# Nanobody replacements at a helical face of MlaB

The nanobody covered a mostly helical face of MlaB, a probable phospholipid ABC transporter-binding protein from Budviciaceae. Aliphatic and aromatic side chains made up much of this surface, with arginines on nearby loops and an aspartate on one helix.

Target sequence: MATASLSQQSADGVVTLSGDLNRETLMPLWTARHSLMASDVHTLDVAGLERVDSPGLAMLVYLLDESSAKGHSVRLSGMTEKLQSLIALYNLQQIIQPYLLSQADGL

Starting nanobody: QLQLVESGGGLVQAGGSLRLSCTASGFTLLMGWFRQGPGKEREFVASIDLSDGSTYYADSVKGRFTISRDNAKNTLYLQMNSLKSEDTAVYYCAAGYIPVGPEEDDFQYWGKGTRVTVSS

A model of the two together, with the target as the first chain:
């Protein structure tokens, strides 16, 4: 019985995730993991995520890490307080920090 | 990046026991063991979902092998009991971000392997 849902949209270099991101709902992202973060994607927007558990957080880390490993610059935007707390629980601030860097430098 | 270092392989008599260890550096929610016997494809042995502690085993090792983790040491173990000659293989520690299943593609990081030889 599936009681949670995840939606995703890709437009203008932004991948947007909304809803519940957990072990069950992440499966479409896992299936598309090699193509979702295409070379023109510069932002993974998570402001619409209402609930994230530890497998869900791991899915986000995977997407960022794979994009970076391919040499792409990607930013994580829209981090919620709940997601920030989960990142802290797993000691992931150092891994996530590079993806939170501001573009305020204007370069 | 995650690095995996296996140890504990060696020569053991059939019916004996051996414990493999794998130390991980970095974040992961899925760890497991695969093995590759002489002239065979690499096959799944066991895995553990680190988010909830669930364990999974290949049918050929159920009841004989136990996968476990020491939370304090970030170390994965494979206790192998009642060893058979068909267990002879190079055993690989593997890790993945997502605890979705025991397919090779679910594991992004691999150790170099440790050899286990079971003599009759």
């Amino acid at each position: 019985m599936a009681t949670a849902s995840l939606s995703q949209q890709s437009a203008d270099g932004v991948v947007t995730l909304s809803g519940d991101l957990n072990r069950e709902t992440l499966m479409p992202l896992w299936t598309a993991r090699h193509s979702l973060m295409a070379s023109d994607v510069h932002t993974l927007d998570v402001a619409g995520l209402e609930r994230v558990d530890s497998p869900g957080l791991a899915m986000l880390v995977y997407l960022l890490d794979e994009s970076s490993a391919k040499g792409h610059s990607v930013r994580l935007s829209g981090m919620t307080e709940k997601l920030q707390s989960l990142i802290a629980l797993y000691n992931l601030q150092q891994i996530i920090q590079p993806y939170l860097l501001s573009q305020a430098d204007g370069l | 990046q995650l690095q995996l270092v296996e140890s504990g392989g060696g020569l053991v008599q059939a019916g004996g026991s051996l414990r493999l260890s794998c130390t991980a550096s970095g974040f992961t929610l899925l760890m497991g063991w695969f093995r590759q016997g002489p002239g065979k494809e690499r096959e799944f042995v066991a895995s553990i979902d680190l988010s909830d502690g669930s364990t999974y085993y290949a049918d050929s090792v159920k009841g004989r092998f136990t996968i476990s983790r020491d939370n304090a040491k970030n170390t994965l173990y494979l206790q192998m009991n009642s060893l058979k000659s068909e267990d002879t293989a190079v055993y690989y520690c593997a890790a993945g971000y997502i605890p979705v299943g025991p397919e090779e593609d679910d594991f992004q990081y691999w150790g170099k392997g440790t050899r286990v030889t079971v003599s009759s």

All structures and changes in binding described here came from computation, with nothing measured. Residues are numbered sequentially along each chain, without an antibody numbering scheme. Each mutant was built on and compared with the parent sequence, meaning the best design up to that point.

## Gln108Ile

The Gln108Ile mutant was predicted to lose affinity. Binder Gln108, near the end of CDR3, had rested against target Tyr62. The mutant could not be placed reliably on the target, so its contacts offered no explanation, and glutamine stayed.

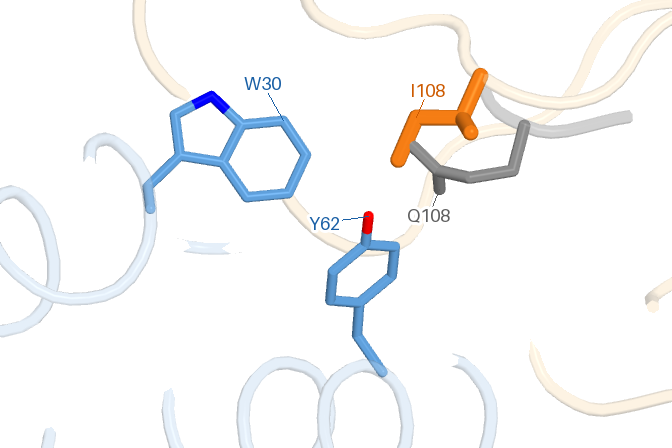
Gln108Ile near target Trp30 and Tyr62, with the old side chain in gray, the new one in orange and target residues in blue. These views use one predicted model apiece and draw its polar contacts as dashes; the discussion ignores those that don't recur across predictions.

## Pro102Tyr and Asp106Thr

Modelling Pro102Tyr with Asp106Thr gave improved binding. Within CDR3, position 102 had no consistent target contact before or after, while both aspartate and threonine at 106 lay against target Trp30. Binder Ile98 also gained a contact with target Tyr62.

An uncharged threonine may have been easier to accommodate beside the indole ring than a carboxylate, but neither replacement was tested alone. Both entered the parent sequence.

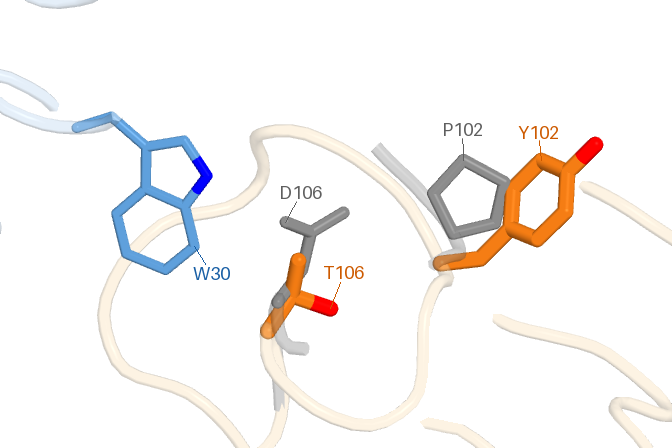
Asp106Thr and Pro102Tyr, shown with target Trp30.

## Val100Tyr and Tyr109Asn

With Val100Tyr and Tyr109Asn, predicted target engagement fell far below that of the parent sequence. In CDR3, Val100 had sat against target Met27 and Trp30, and Tyr109 had only grazed target Asp65. No dependable binding arrangement emerged for the mutant. Crowding by the larger ring at 100 was plausible but could not be separated from the change at 109, and neither was kept.

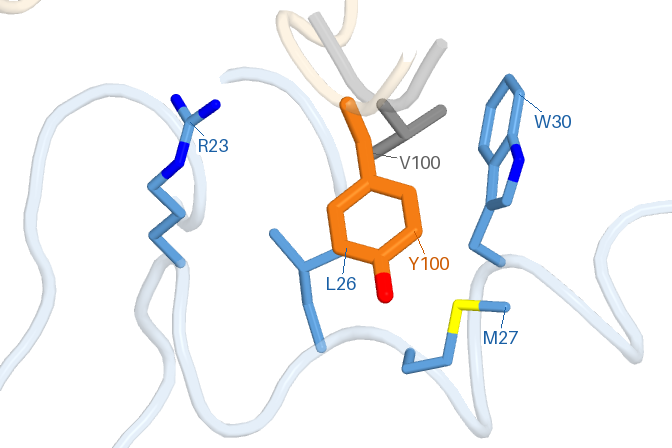
Val100Tyr among target Arg23, Leu26, Met27 and Trp30.

## Ser51Asp

For Ser51Asp, the computed change in binding was an increase. Ser51, in CDR2, had hydrogen-bonded to target Arg23 and touched target Pro55. Aspartate preserved the proline contact and formed a salt bridge with the arginine, as binder Asp49 already did. Adding complementary charge with little extra bulk probably accounted for the gain, and Asp51 was carried forward.

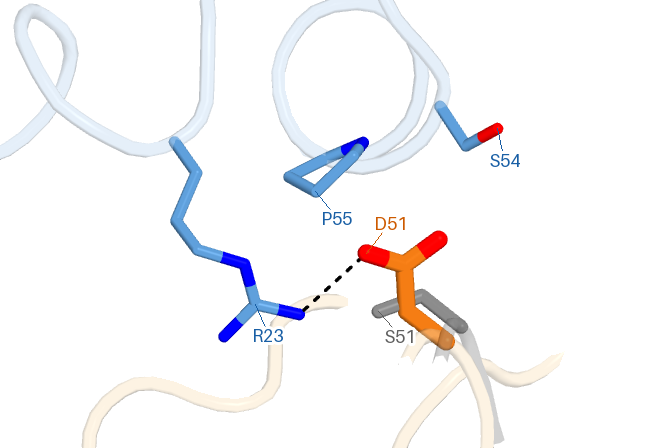
Ser51Asp beside target Arg23, Ser54 and Pro55.

## Asp49Ser

Asp49Ser appeared to compromise binding severely in the prediction. Binder Asp49 had formed a salt bridge with target Arg23, whereas the shorter, neutral serine made no lasting target contact. This suggested that the new acid at 51 could not stand in for the one at 49, which was retained.

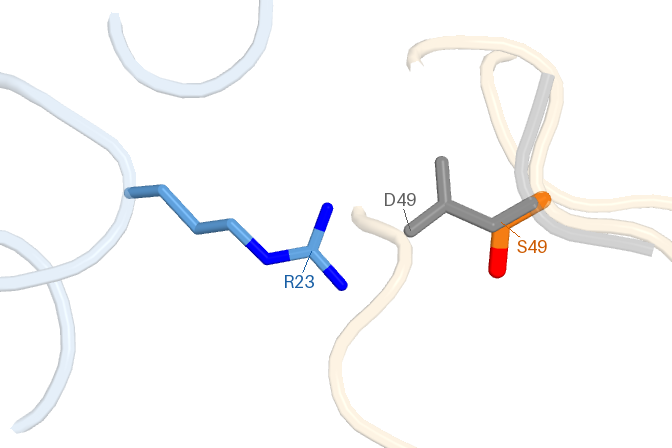
Asp49Ser, shown with target Arg23.

## Asp51Phe and Gln108Ile

The mutant combining Asp51Phe and Gln108Ile was expected to lose much of its affinity. Phenylalanine lay against target Arg23 and Pro55 but could not supply the salt bridge, while isoleucine kept the contact with target Tyr62. The lost charge pairing probably mattered, although Gln108Ile had also been unfavorable alone. The parent sequence stood.

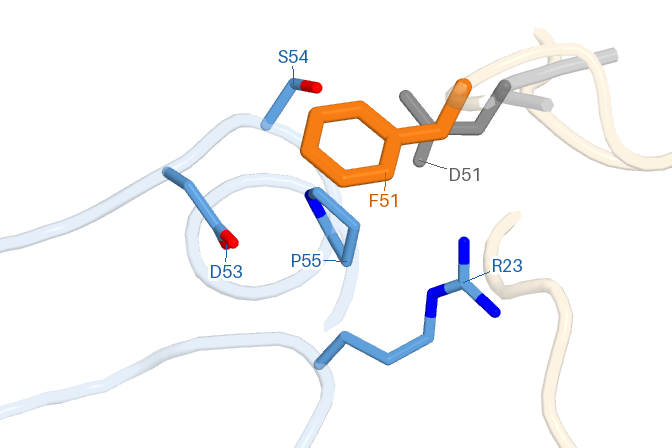
Asp51Phe near target Arg23, Asp53, Ser54 and Pro55.

## Pro99Leu and Val100Tyr

For Pro99Leu with Val100Tyr, the model returned greatly impaired binding. Binder Pro99 had brushed target Arg23, and Val100 had met target Met27 and Trp30. The mutant's placement was uncertain. Losing proline may have loosened CDR3, or the larger side chains may not have fitted. Both replacements were dropped.

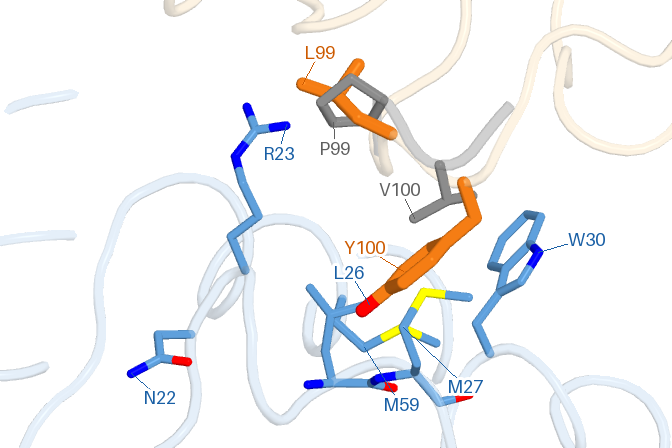
Pro99Leu and Val100Tyr overlaid on the earlier design's pose, near target Arg23, Leu26, Met27 and Trp30.

## Asp52Glu

After Asp52Glu, modelled engagement was comparable to that of the parent sequence. Asp52 in CDR2 had made only marginal contact with target Arg23, and the longer glutamate reached it to form a salt bridge. With binder Asp49 and Asp51 already there, further charge pairing may have had little to add. Aspartate remained.

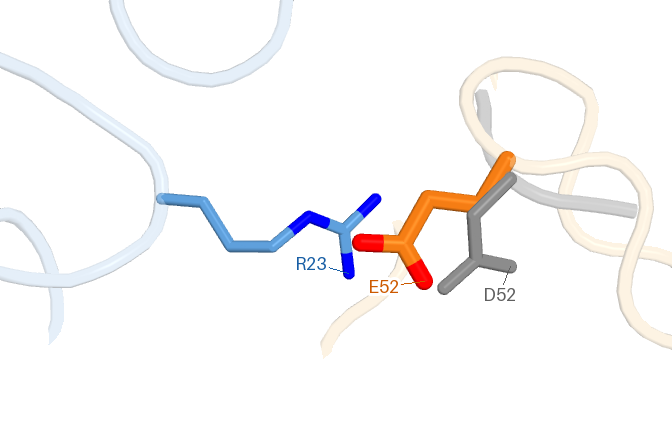
Asp52Glu beside target Arg23.

## Asp105Glu

The predicted binding change for Asp105Glu was negligible. Either acid at this CDR3 position formed a salt bridge with target Arg33, suggesting that the pairing could absorb an extra methylene group. The parent sequence kept Asp105.

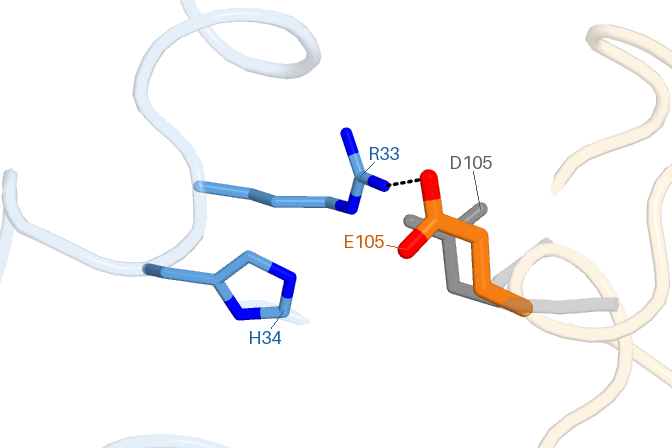
Asp105Glu near target Arg33 and His34.

## Asp52Gln

Asp52Gln appeared neutral for computed binding. Glutamine lay along target Arg23 and hydrogen-bonded to it, where aspartate had hardly reached. Together with the glutamate result, this implied that binder position 52 did not need a charge. The replacement was not adopted.

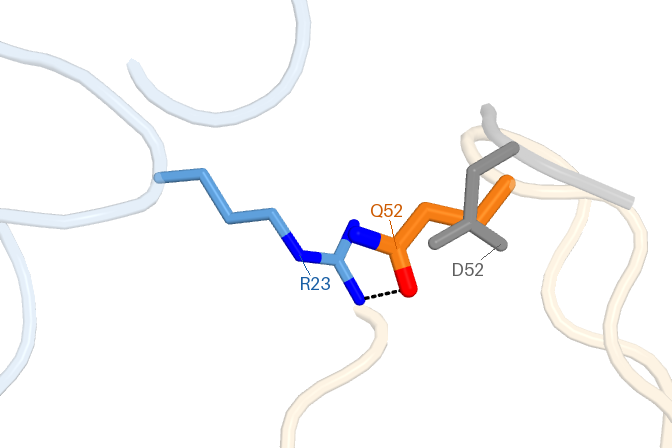
Asp52Gln beside target Arg23.

## Phe27Met

The Phe27Met mutant was predicted to bind less tightly. Phe27, in CDR1, had nestled against target Ala58, Tyr90 and Leu92. Methionine kept those neighbors and also reached target Leu57, so the contacts alone did not explain the loss. A rigid aromatic ring may have suited the patch better than a flexible chain, and phenylalanine stayed.

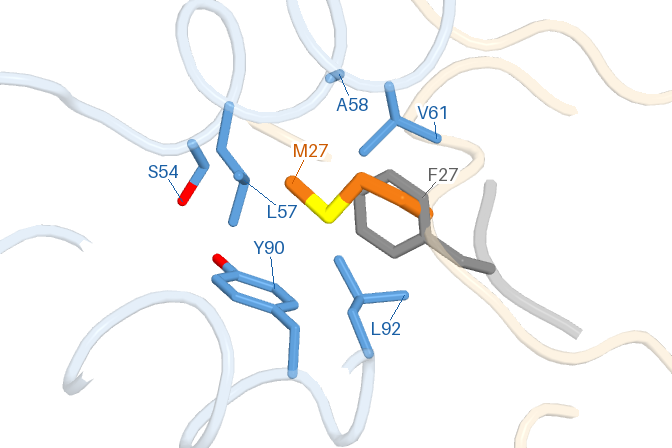
Phe27Met among target Leu57, Ala58, Tyr90 and Leu92.

## Ile98Tyr

Modelling Ile98Tyr gave sharply impaired binding. Ile98 in CDR3 had occupied a hydrophobic site formed by target Leu26, Trp30, Ala58, Met59 and Tyr62. No trustworthy pose was found with tyrosine, whose long, hydroxyl-tipped side chain was probably too large for that space. The mutant was discarded.

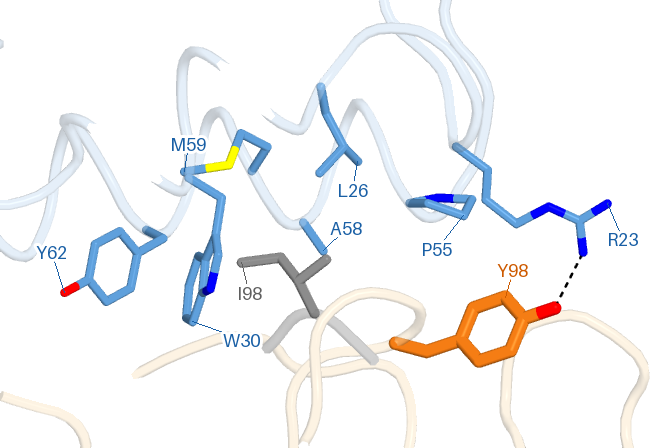
Ile98Tyr among target Leu26, Trp30, Ala58, Met59 and Tyr62.

## Leu29Asp

Leu29Asp greatly reduced predicted engagement. Leu29 in CDR1 had covered target Ser54, Pro55 and Ala58, and the mutant could not be positioned with confidence. A carboxylate there would probably have shed water without gaining a positive partner, while also giving up leucine's nonpolar surface. Leucine was retained.

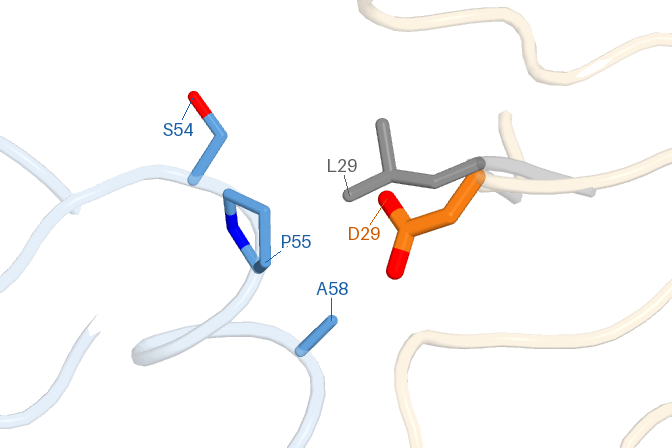
Leu29Asp overlaid on the earlier design's pose, with target Ser54, Pro55 and Ala58.

## Ile98Trp and Pro99Ile

For Ile98Trp with Pro99Ile, the computed change was a large decrease in binding. Binder Ile98 had sat in the hydrophobic site around target Trp30 and Met59, with Pro99 just reaching target Arg23. The mutant had no reliable pose. Excess bulk at 98 would have matched the tyrosine result, but removing proline may also have contributed. Neither replacement was kept.

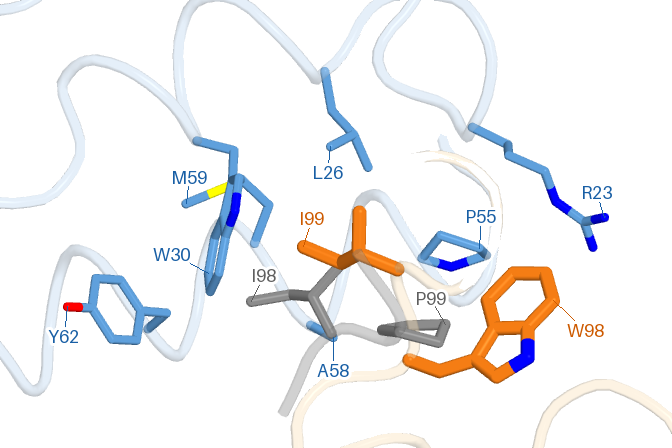
Ile98Trp and Pro99Ile near target Arg23, Leu26, Trp30, Met59 and Tyr62.

## Gln108Arg

In the prediction, Gln108Arg appeared to weaken binding. The binder side chain traded its contact with target Tyr62 for a salt bridge to target Asp65. That pairing may not have repaid the lost contact and the cost of ordering a long side chain, so the parent sequence kept glutamine.

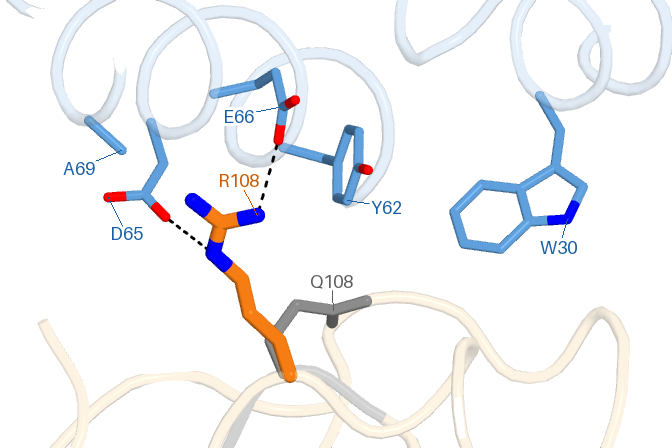
Gln108Arg near target Trp30, Tyr62, Asp65 and Glu66.

## Val100Leu and Tyr109Asn

The mutant carrying Val100Leu and Tyr109Asn was expected to lose affinity. Leucine kept valine's contacts with target Met27 and Trp30 and added Leu26. Binder Tyr109 had hydrogen-bonded to target Asp65 in this parent sequence, whereas asparagine found no stable partner. Binder Ile98 also lost touch with target Tyr62. The missing hydrogen bond was a possible cause, but neither replacement was isolated, and both were dropped.

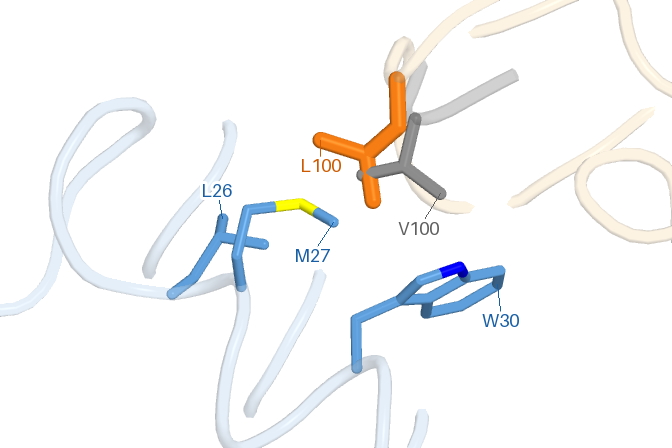
Val100Leu beside target Leu26, Met27 and Trp30.

## Ile98Val

For Ile98Val, the model returned improved binding. Valine kept the contacts with target Leu26, Trp30, Ala58 and Met59 but no longer reached Tyr62. Meanwhile, binder Phe27 gained contact with target Val61, and binder Pro99 with target Pro55. Trimming the side chain may have let the surrounding loops settle closer, and Val98 joined the parent sequence.

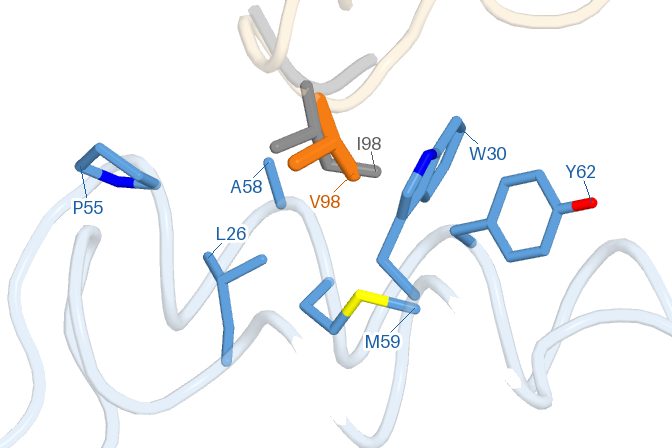
Ile98Val among target Leu26, Trp30, Pro55, Ala58, Met59 and Tyr62.

## The resulting nanobody

The best design carried Ser51Asp, Ile98Val, Pro102Tyr and Asp106Thr. It was predicted to bind far better than the starting nanobody, and its interface was modelled with confidence.

Final sequence: QLQLVESGGGLVQAGGSLRLSCTASGFTLLMGWFRQGPGKEREFVASIDLDDGSTYYADSVKGRFTISRDNAKNTLYLQMNSLKSEDTAVYYCAAGYVPVGYEEDTFQYWGKGTRVTVSS

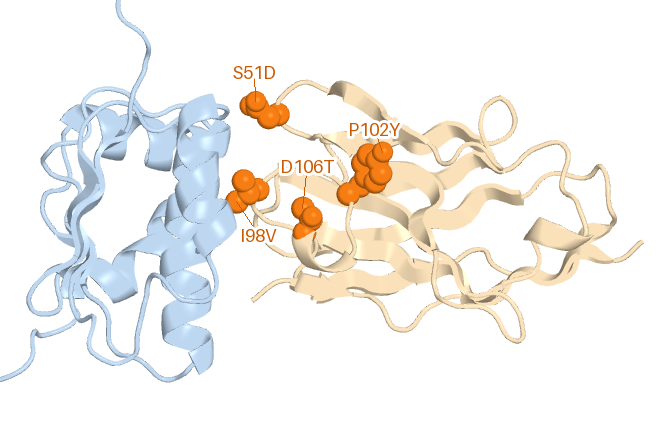
The whole final complex, with the target in pale blue, the binder in pale orange and side chains that differ from the start as orange spheres.

## What this surface wanted from a binder

At the hydrophobic site around target Trp30 and Met59, the predictions favored a compact aliphatic residue at binder position 98, with valine ahead of isoleucine and tyrosine far behind. In CDR1, they preferred aromatic Phe27 to methionine and nonpolar Leu29 to aspartate. Binder Pro99 and Val100 were best left alone, although they were only ever replaced in double mutants. Likewise, binder Thr106, against target Trp30, was supported only together with Tyr102.

Opposite target Arg23, the predictions favored aspartates at binder positions 49 and 51. Position 52 tolerated glutamate or glutamine, even though Asp52 paired with that arginine in the final model, and either acid at 105 served target Arg33. Binder Gln108 against target Tyr62 outperformed isoleucine and arginine, while binder Tyr97, never varied, and Tyr109 hydrogen-bonded to target Asp65.

The changes to avoid, by these predictions, were added bulk across binder positions 98 to 100, an acid at 29, and removal of the acids at 49 and 51. An extra contact or salt bridge was not in itself a sign of better predicted binding.